# Fitting a nanobody to a helical patch on a Bacillaceae protein

The surface covered by this nanobody was built from helices, with a helix near the start of the target chain lying alongside one near its end. Glutamates, lysines and glutamines surrounded a scattering of tyrosines, isoleucines and a leucine. The target was a Bacillaceae protein known as group-specific protein, or possibly one domain of it.

Target sequence: MKPQTKERAEIIYSMLGQIIQKESASENELNRLTEICQLLKEDVEVGEKTSGVLDDLCEFGEKALQLNSDKQREEFIQQENRKLEEYYEHFKILLEGK

Starting nanobody: QVQLQESGGGLVQAGGSLRLSCAASGRIFGILLFGWFRQAPGKEREFVATVSWFSGDTVYADFVKGRFTLSRDNAKNMVYLQMNSLKPEDTAVYYCGAGNLVVSRLGLENVRYWGQGTQVTVSS

The two are predicted to dock like this:
């Protein structure tokens, strides 16, 4: 995995870990997560499974950012927690798999 | 959440060796770096060594050069500091730390979780 690809995967792994633990995320955190997600989707090194996870993760970020309040975002994040854990586990395995 | 437990400290003569262990328990959410710091009486806590959790890459403070070796065992969630050629000035409380930022090494400001510390005393 190229250094830039690995760095982006590490950022997503770390951010997902924090969001899952807090069951919340600020708009700034969601903007950054979505930005890195989009950059990694365009990376030619990501495989089909990782591209599929990134599609779902980017959709999560976009939906959360469309909500009008911090409380609504927190509730949405709590509802999506199981999916977030699946994304988190995917990136953990990806980073371990070398 | 993440709990860090140090062990392996003690009293040793100058020139001797000790191996410190740090056990990480609980869910290690988003942790990318583990490291060791130390604090001698009357001094500020200072960086000793960092290991990248996934790559195993290490960074050492200049004063360590060649004497200490940091390693990790991902399967056991363990981090080790092998300390050789110990000097009286290595006497300190040694702390394990963990961080979740993408940086080359842990700084005091980057440590999210601290252990309780283990005393190392090196007699002359």
């Amino acid at each position: 995995m190229k250094p830039q690809t690995k760095e982006r995967a590490e950022i997503i792994y770390s951010m997902l870990g924090q969001i899952i633990q807090k069951e919340s995320a600020s708009e700034n955190e969601l903007n950054r997560l979505t930005e890195i997600c989009q950059l990694l989707k365009e990376d030619v090194e990501v495989g089909e499974k990782t591209s599929g996870v990134l599609d779902d993760l980017c959709e999560f970020g976009e939906k959360a950012l469309q909500l009008n309040s911090d409380k609504q975002r927190e509730e949405f994040i709590q509802q999506e927690n199981r999916k977030l854990e699946e994304y988190y586990e995917h990136f953990k395995i990806l980073l371990e798999g070398k | 959440q993440v709990q860090l437990q140090e062990s392996g400290g003690g009293l040793v003569q100058a020139g001797g060796s000790l191996r410190l262990s740090c056990a990480a328990s609980g869910r290690i959410f988003g942790i990318l770096l583990f490291g060791w710091f130390r604090q001698a009486p009357g001094k500020e806590r200072e960086f000793v060594a960092t290991v990248s959790w996934f790559s195993g890459d290490t960074v050492y403070a200049d004063f360590v050069k060649g004497r200490f070796t940091l390693s990790r065992d991902n399967a056991k969630n363990m981090v080790y500091l092998q300390m050789n050629s110990l000097k009286p000035e290595d006497t300190a409380v040694y702390y394990c730390g963990a961080g979740n930022l993408v940086v080359s090494r842990l700084g005091l400001e980057n440590v999210r979780y601290w252990g309780q510390g283990t005393q190392v005393t090196v007699s002359s």

Residues are numbered sequentially along each chain, without an antibody numbering scheme. Every structure and effect on binding here came from a model's assessment of the interface, and none was measured.

At the outset, the nanobody's CDR1 lay across both helices, CDR2 reached target Y13, L95 and E96, and CDR3 followed the early helix. Each trial made one mutation in the baseline, the best design up to that point.

## Trial 1: G30H

G30H, in CDR1, was predicted to destabilize the complex severely. The glycine's backbone had hydrogen-bonded to target Y88, and with histidine the model could not place the nanobody reliably. Glycine needs little room and permits unusual backbone angles, either of which may have mattered here.

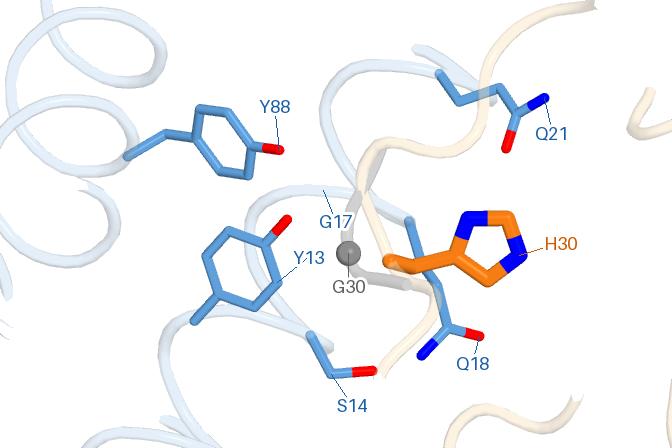
G30H near target S14, G17 and Y88, with the old side chain in gray, the new one in orange and target residues in blue. Throughout, dashed lines are the polar contacts of just the one model drawn; the discussion ignores those that don't recur across predictions.

## Trial 2: R112Y

Predicted binding was reduced by R112Y in CDR3. Arginine had hydrogen-bonded to target Q21, whereas tyrosine rested against Q18. Binder G30 gained a backbone hydrogen bond to target S14, but binder V102 lost its packing with E10 and I11, suggesting that the ring shifted the loop's fit.

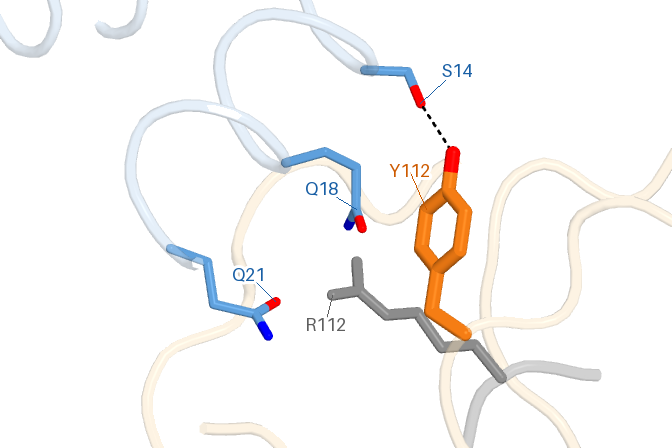
R112Y with target S14, Q18 and Q21.

## Trial 3: F54L

The CDR2 mutation F54L was computed to be highly unfavorable. Phenylalanine had nestled against target Y13, L95 and E96, and leucine left no dependable binding arrangement. Both are hydrophobic, so the site probably needed the reach or flat face of the ring.

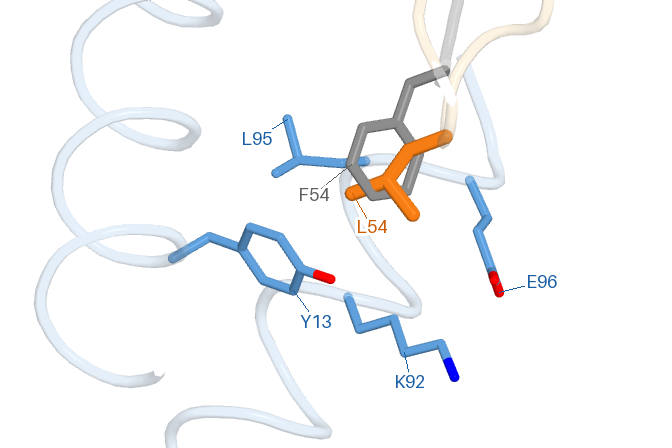
F54L among target Y13, K92, L95 and E96.

## Trial 4: N110E

N110E left predicted binding essentially unchanged. Neither side chain at this CDR3 position kept a consistent contact with the target, which may explain why the added charge mattered so little. The baseline kept asparagine.

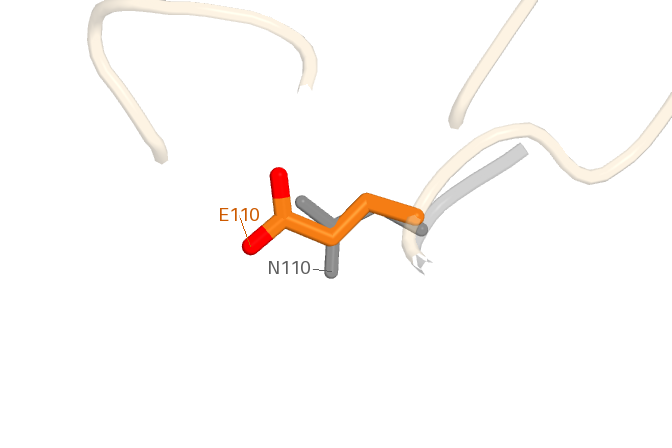
N110E, with no target residue close enough to draw.

## Trial 5: G99N

By the model, G99N in CDR3 made the nanobody about as likely to bind as before, and it was not kept. Neither residue engaged the target persistently. Binder F29 and R112 both lost contact with target Q21, so those interactions appeared dispensable in this variant.

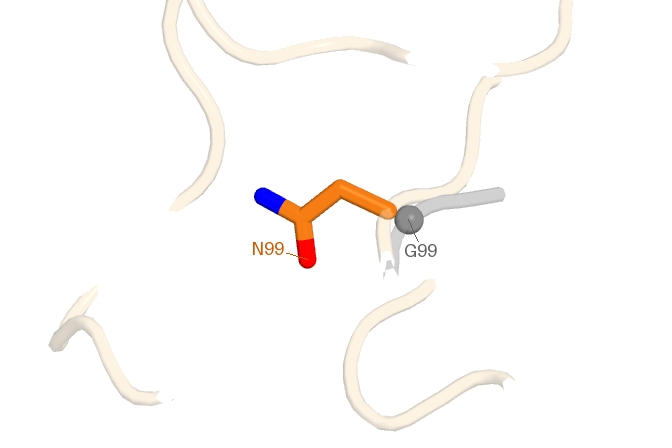
G99N, with no target residue within drawing range.

## Trial 6: S55Q

S55Q, in CDR2, was computed to be roughly neutral. Serine had only grazed target K6, and the longer glutamine brushed K6, E10, L95 and K98. A polar side chain seemed acceptable at this largely charged rim, but the extra reach brought no gain and serine stayed.

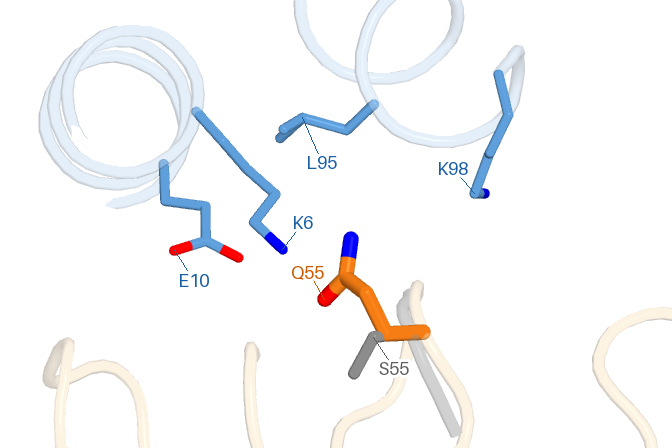
S55Q beside target K6, E10, L95 and K98.

## Trial 7: S55L

With S55L, predicted binding fell sharply. Serine's light touch on target K6 gave way to a complex the model could not settle. Since glutamine had been tolerated, leucine's branching or its nonpolar character near K6 and E10 was a likelier cause than length.

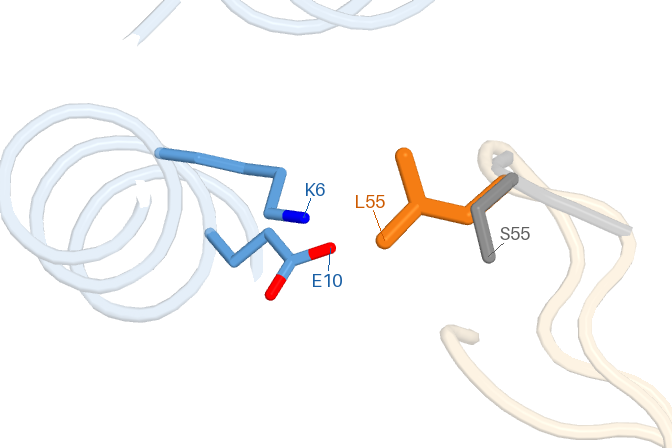
S55L beside target K6 and E10.

## Trial 8: F29Y

The CDR1 mutation F29Y was predicted to stabilize the complex and became the new baseline. Phenylalanine had sat against target G17, I20, Q21 and Y88. Tyrosine kept G17, I20 and Y88, exchanged Q21 for E85, and hydrogen-bonded to that glutamate, a natural partner for its hydroxyl. Binder I31 also gained a backbone hydrogen bond to target Y13. Either the new bonds or the adjusted packing could have helped.

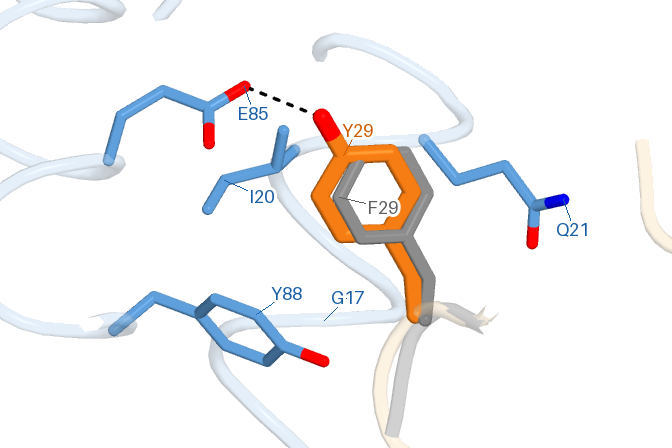
F29Y among target G17, I20, Q21, E85 and Y88.

## Trial 9: G30L

G30L made the nanobody far less likely to bind, by the model. Where glycine had offered a backbone hydrogen bond to target Y88, leucine produced no trustworthy placement. With both a polar ring and an aliphatic branch disfavored, a need for glycine's smallness or flexibility looked plausible.

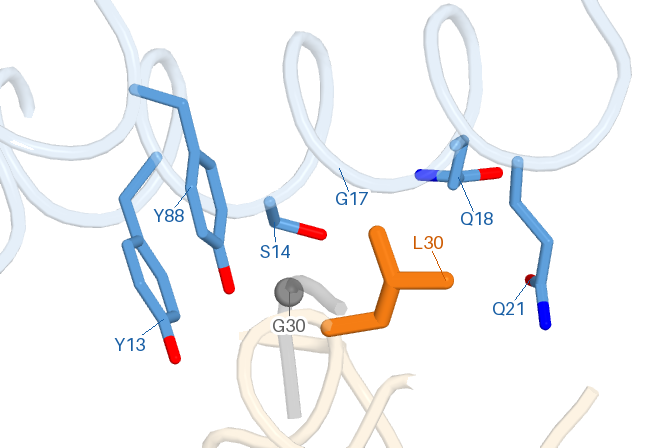
G30L laid onto the earlier design's pose, near target S14, G17 and Y88.

## Trial 10: S55M

S55M was computed to be strongly unfavorable. Methionine pressed against target K6, which serine had merely skimmed. Binder N100 gained a hydrogen bond to target Q18, while binder I31 lost its backbone bond to Y13. Methionine is unbranched and similar in length to glutamine, so nonpolar character became the simplest explanation covering both it and leucine.

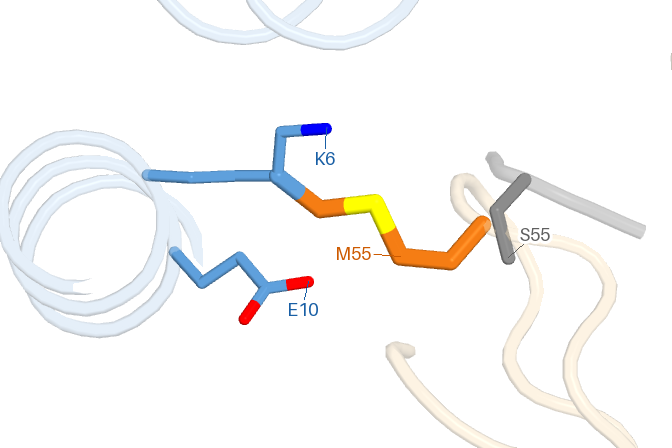
S55M next to target K6 and E10.

## Trial 11: Y29M

Predicted binding improved with Y29M, and this design took over as the baseline. Methionine lay against target G17, I20, Q21 and Y88. Tyrosine's contact and hydrogen bond with E85 disappeared, as did binder I31's backbone bond to Y13, so neither bond was essential. The contacts alone did not explain the gain, though a flexible, nonpolar chain may have fitted the hollow over G17 better than a rigid ring.

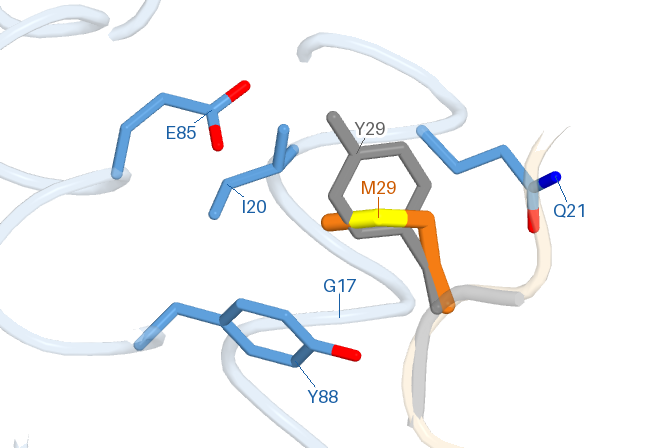
Y29M among target G17, I20, Q21, E85 and Y88.

## Trial 12: M29T

A steep drop in predicted binding followed M29T. Methionine had spanned target G17, I20, Q21 and Y88, but the threonine variant had no well-defined position on the target. Short, branched and partly polar, threonine probably could not fill the space that phenylalanine, tyrosine and methionine had occupied.

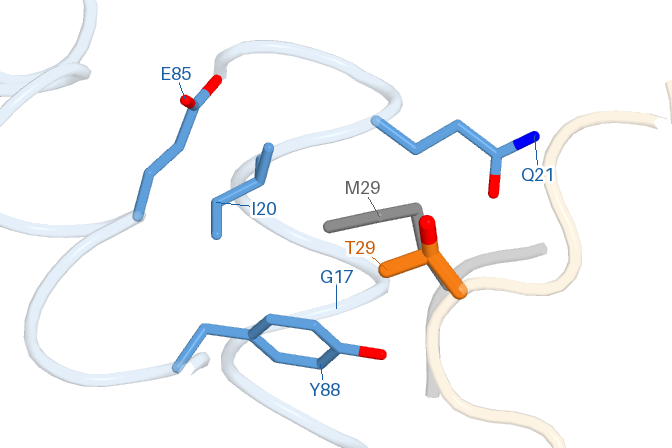
M29T with target G17, I20, Q21, E85 and Y88.

## Trial 13: F54E

F54E was predicted to destabilize the complex greatly. In this baseline, phenylalanine contacted target Y13, K92, L95 and E96, and with glutamate the model found no convincing fit. The mutation removed the ring, as leucine had, and may also have introduced repulsion from E96 that nearby K92 could not offset.

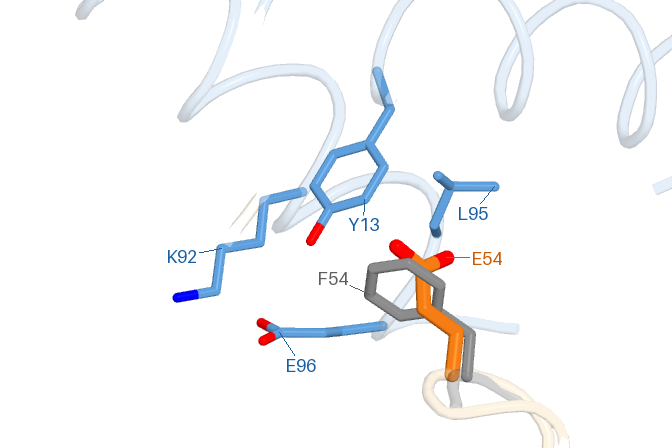
F54E laid onto the earlier design's pose, with target Y13, K92, L95 and E96.

## Trial 14: M29H

By the model, M29H left the nanobody much less likely to bind. Histidine still met target G17, I20 and Y88, losing only Q21. That loss was a poor explanation, since tyrosine had lacked the same contact. More likely, a polar ring was ill suited to the nonpolar surface that tyrosine's carbon ring had covered.

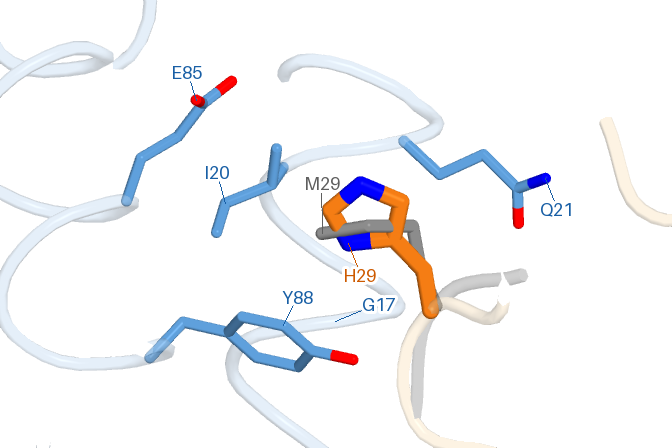
M29H with target G17, I20, Q21, E85 and Y88.

## Trial 15: R112W

R112W was computed to be unfavorable. Arginine by now only brushed target Q18, and tryptophan leaned firmly against it. Binder F54 lost contact with target K92, binder V102 lost E7, and binder N100 exchanged its backbone hydrogen bond to S14 for a different bond to that serine. As with tyrosine, a ring against Q18 seemed to disturb packing elsewhere.

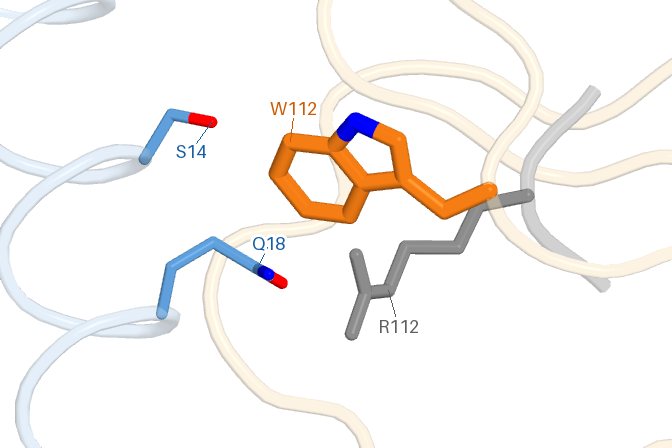
R112W beside target S14 and Q18.

## Trial 16: V102W

In CDR3, V102W lowered predicted binding. Valine had fitted against target E7, E10 and I11. Tryptophan retained E7 and I11 but replaced the packing at E10 with a hydrogen bond. The compact valine may simply have suited this stretch of helix better than a bulky double ring.

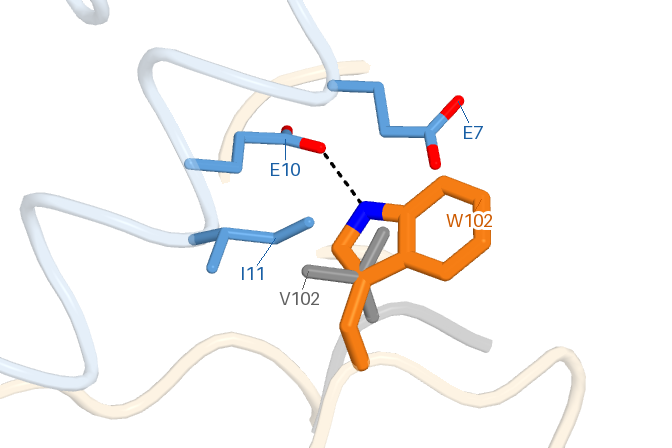
V102W against target E7, E10 and I11.

## Trial 17: L32D

The CDR1 mutation L32D was predicted to be deeply destabilizing. Leucine had covered target E10 and Y13, while aspartate left the binding arrangement unresolved. Removing a nonpolar partner for Y13 and placing negative charge beside E10 could both have contributed.

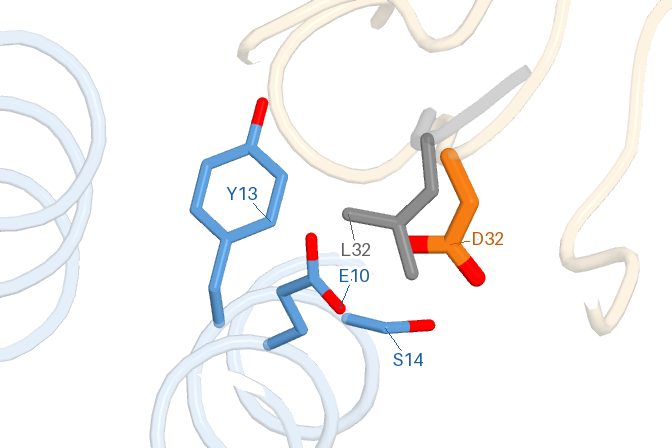
L32D laid onto the earlier design's pose, near target E10, Y13 and S14.

## Trial 18: F54W

Predicted binding was greatly reduced by F54W. Tryptophan touched the same target residues as phenylalanine, Y13, K92, L95 and E96, so the contacts did not account for the result. Together with leucine and glutamate, it suggested a site particular about size and shape.

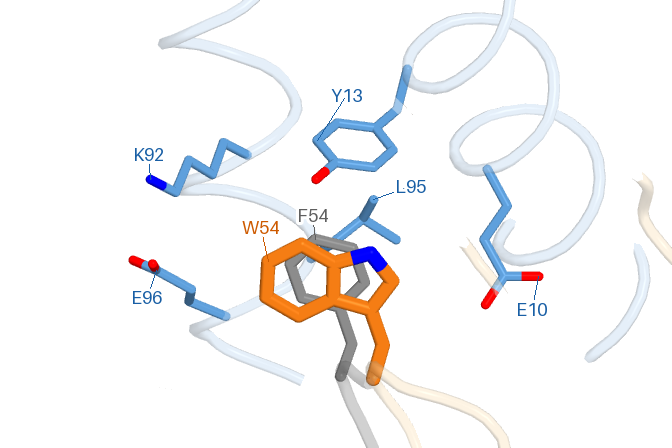
F54W among target E10, Y13, K92, L95 and E96.

## The resulting design

The best design came from trial 11 and differed from the start only by F29M, reached by way of tyrosine. Its predicted binding was far better than the starting nanobody's, although the modelled interface was only moderately confident.

Final sequence: QVQLQESGGGLVQAGGSLRLSCAASGRIMGILLFGWFRQAPGKEREFVATVSWFSGDTVYADFVKGRFTLSRDNAKNMVYLQMNSLKPEDTAVYYCGAGNLVVSRLGLENVRYWGQGTQVTVSS

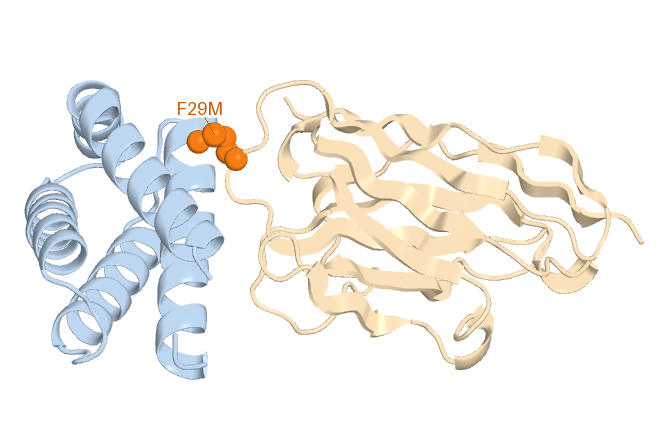
The whole final complex, with the target in pale blue, the nanobody in pale orange and the changed side chain, M29, as orange spheres.

## What this target wants from a binder

The predictions favored a sizable, mostly nonpolar side chain at binder position 29, over target G17, I20 and Y88, with methionine ahead of tyrosine and then phenylalanine. They also favored glycine at 30, its backbone bonded to Y88, leucine at 32 against E10 and Y13, phenylalanine at 54 among Y13, K92, L95 and E96, and compact valine at 102 against E7, E10 and I11.

Polar contacts completed the modelled interface, though these positions were never varied. Binder R27 formed a salt bridge with target E85 and a backbone hydrogen bond to Q21, binder N100 bonded through its backbone to S14, and binder Y113 hydrogen-bonded to Q21. The mutations tried at 99 and 110 made little predicted difference.

The model disfavored threonine or histidine at 29, added bulk at 30 and 102, aspartate at 32, and every replacement tried at 54. At the edges, it preferred serine or glutamine to hydrophobic side chains at 55, and arginine to aromatic rings at 112. Overall, the predictions favored well-fitted nonpolar packing, and an extra hydrogen bond was no guarantee of improvement.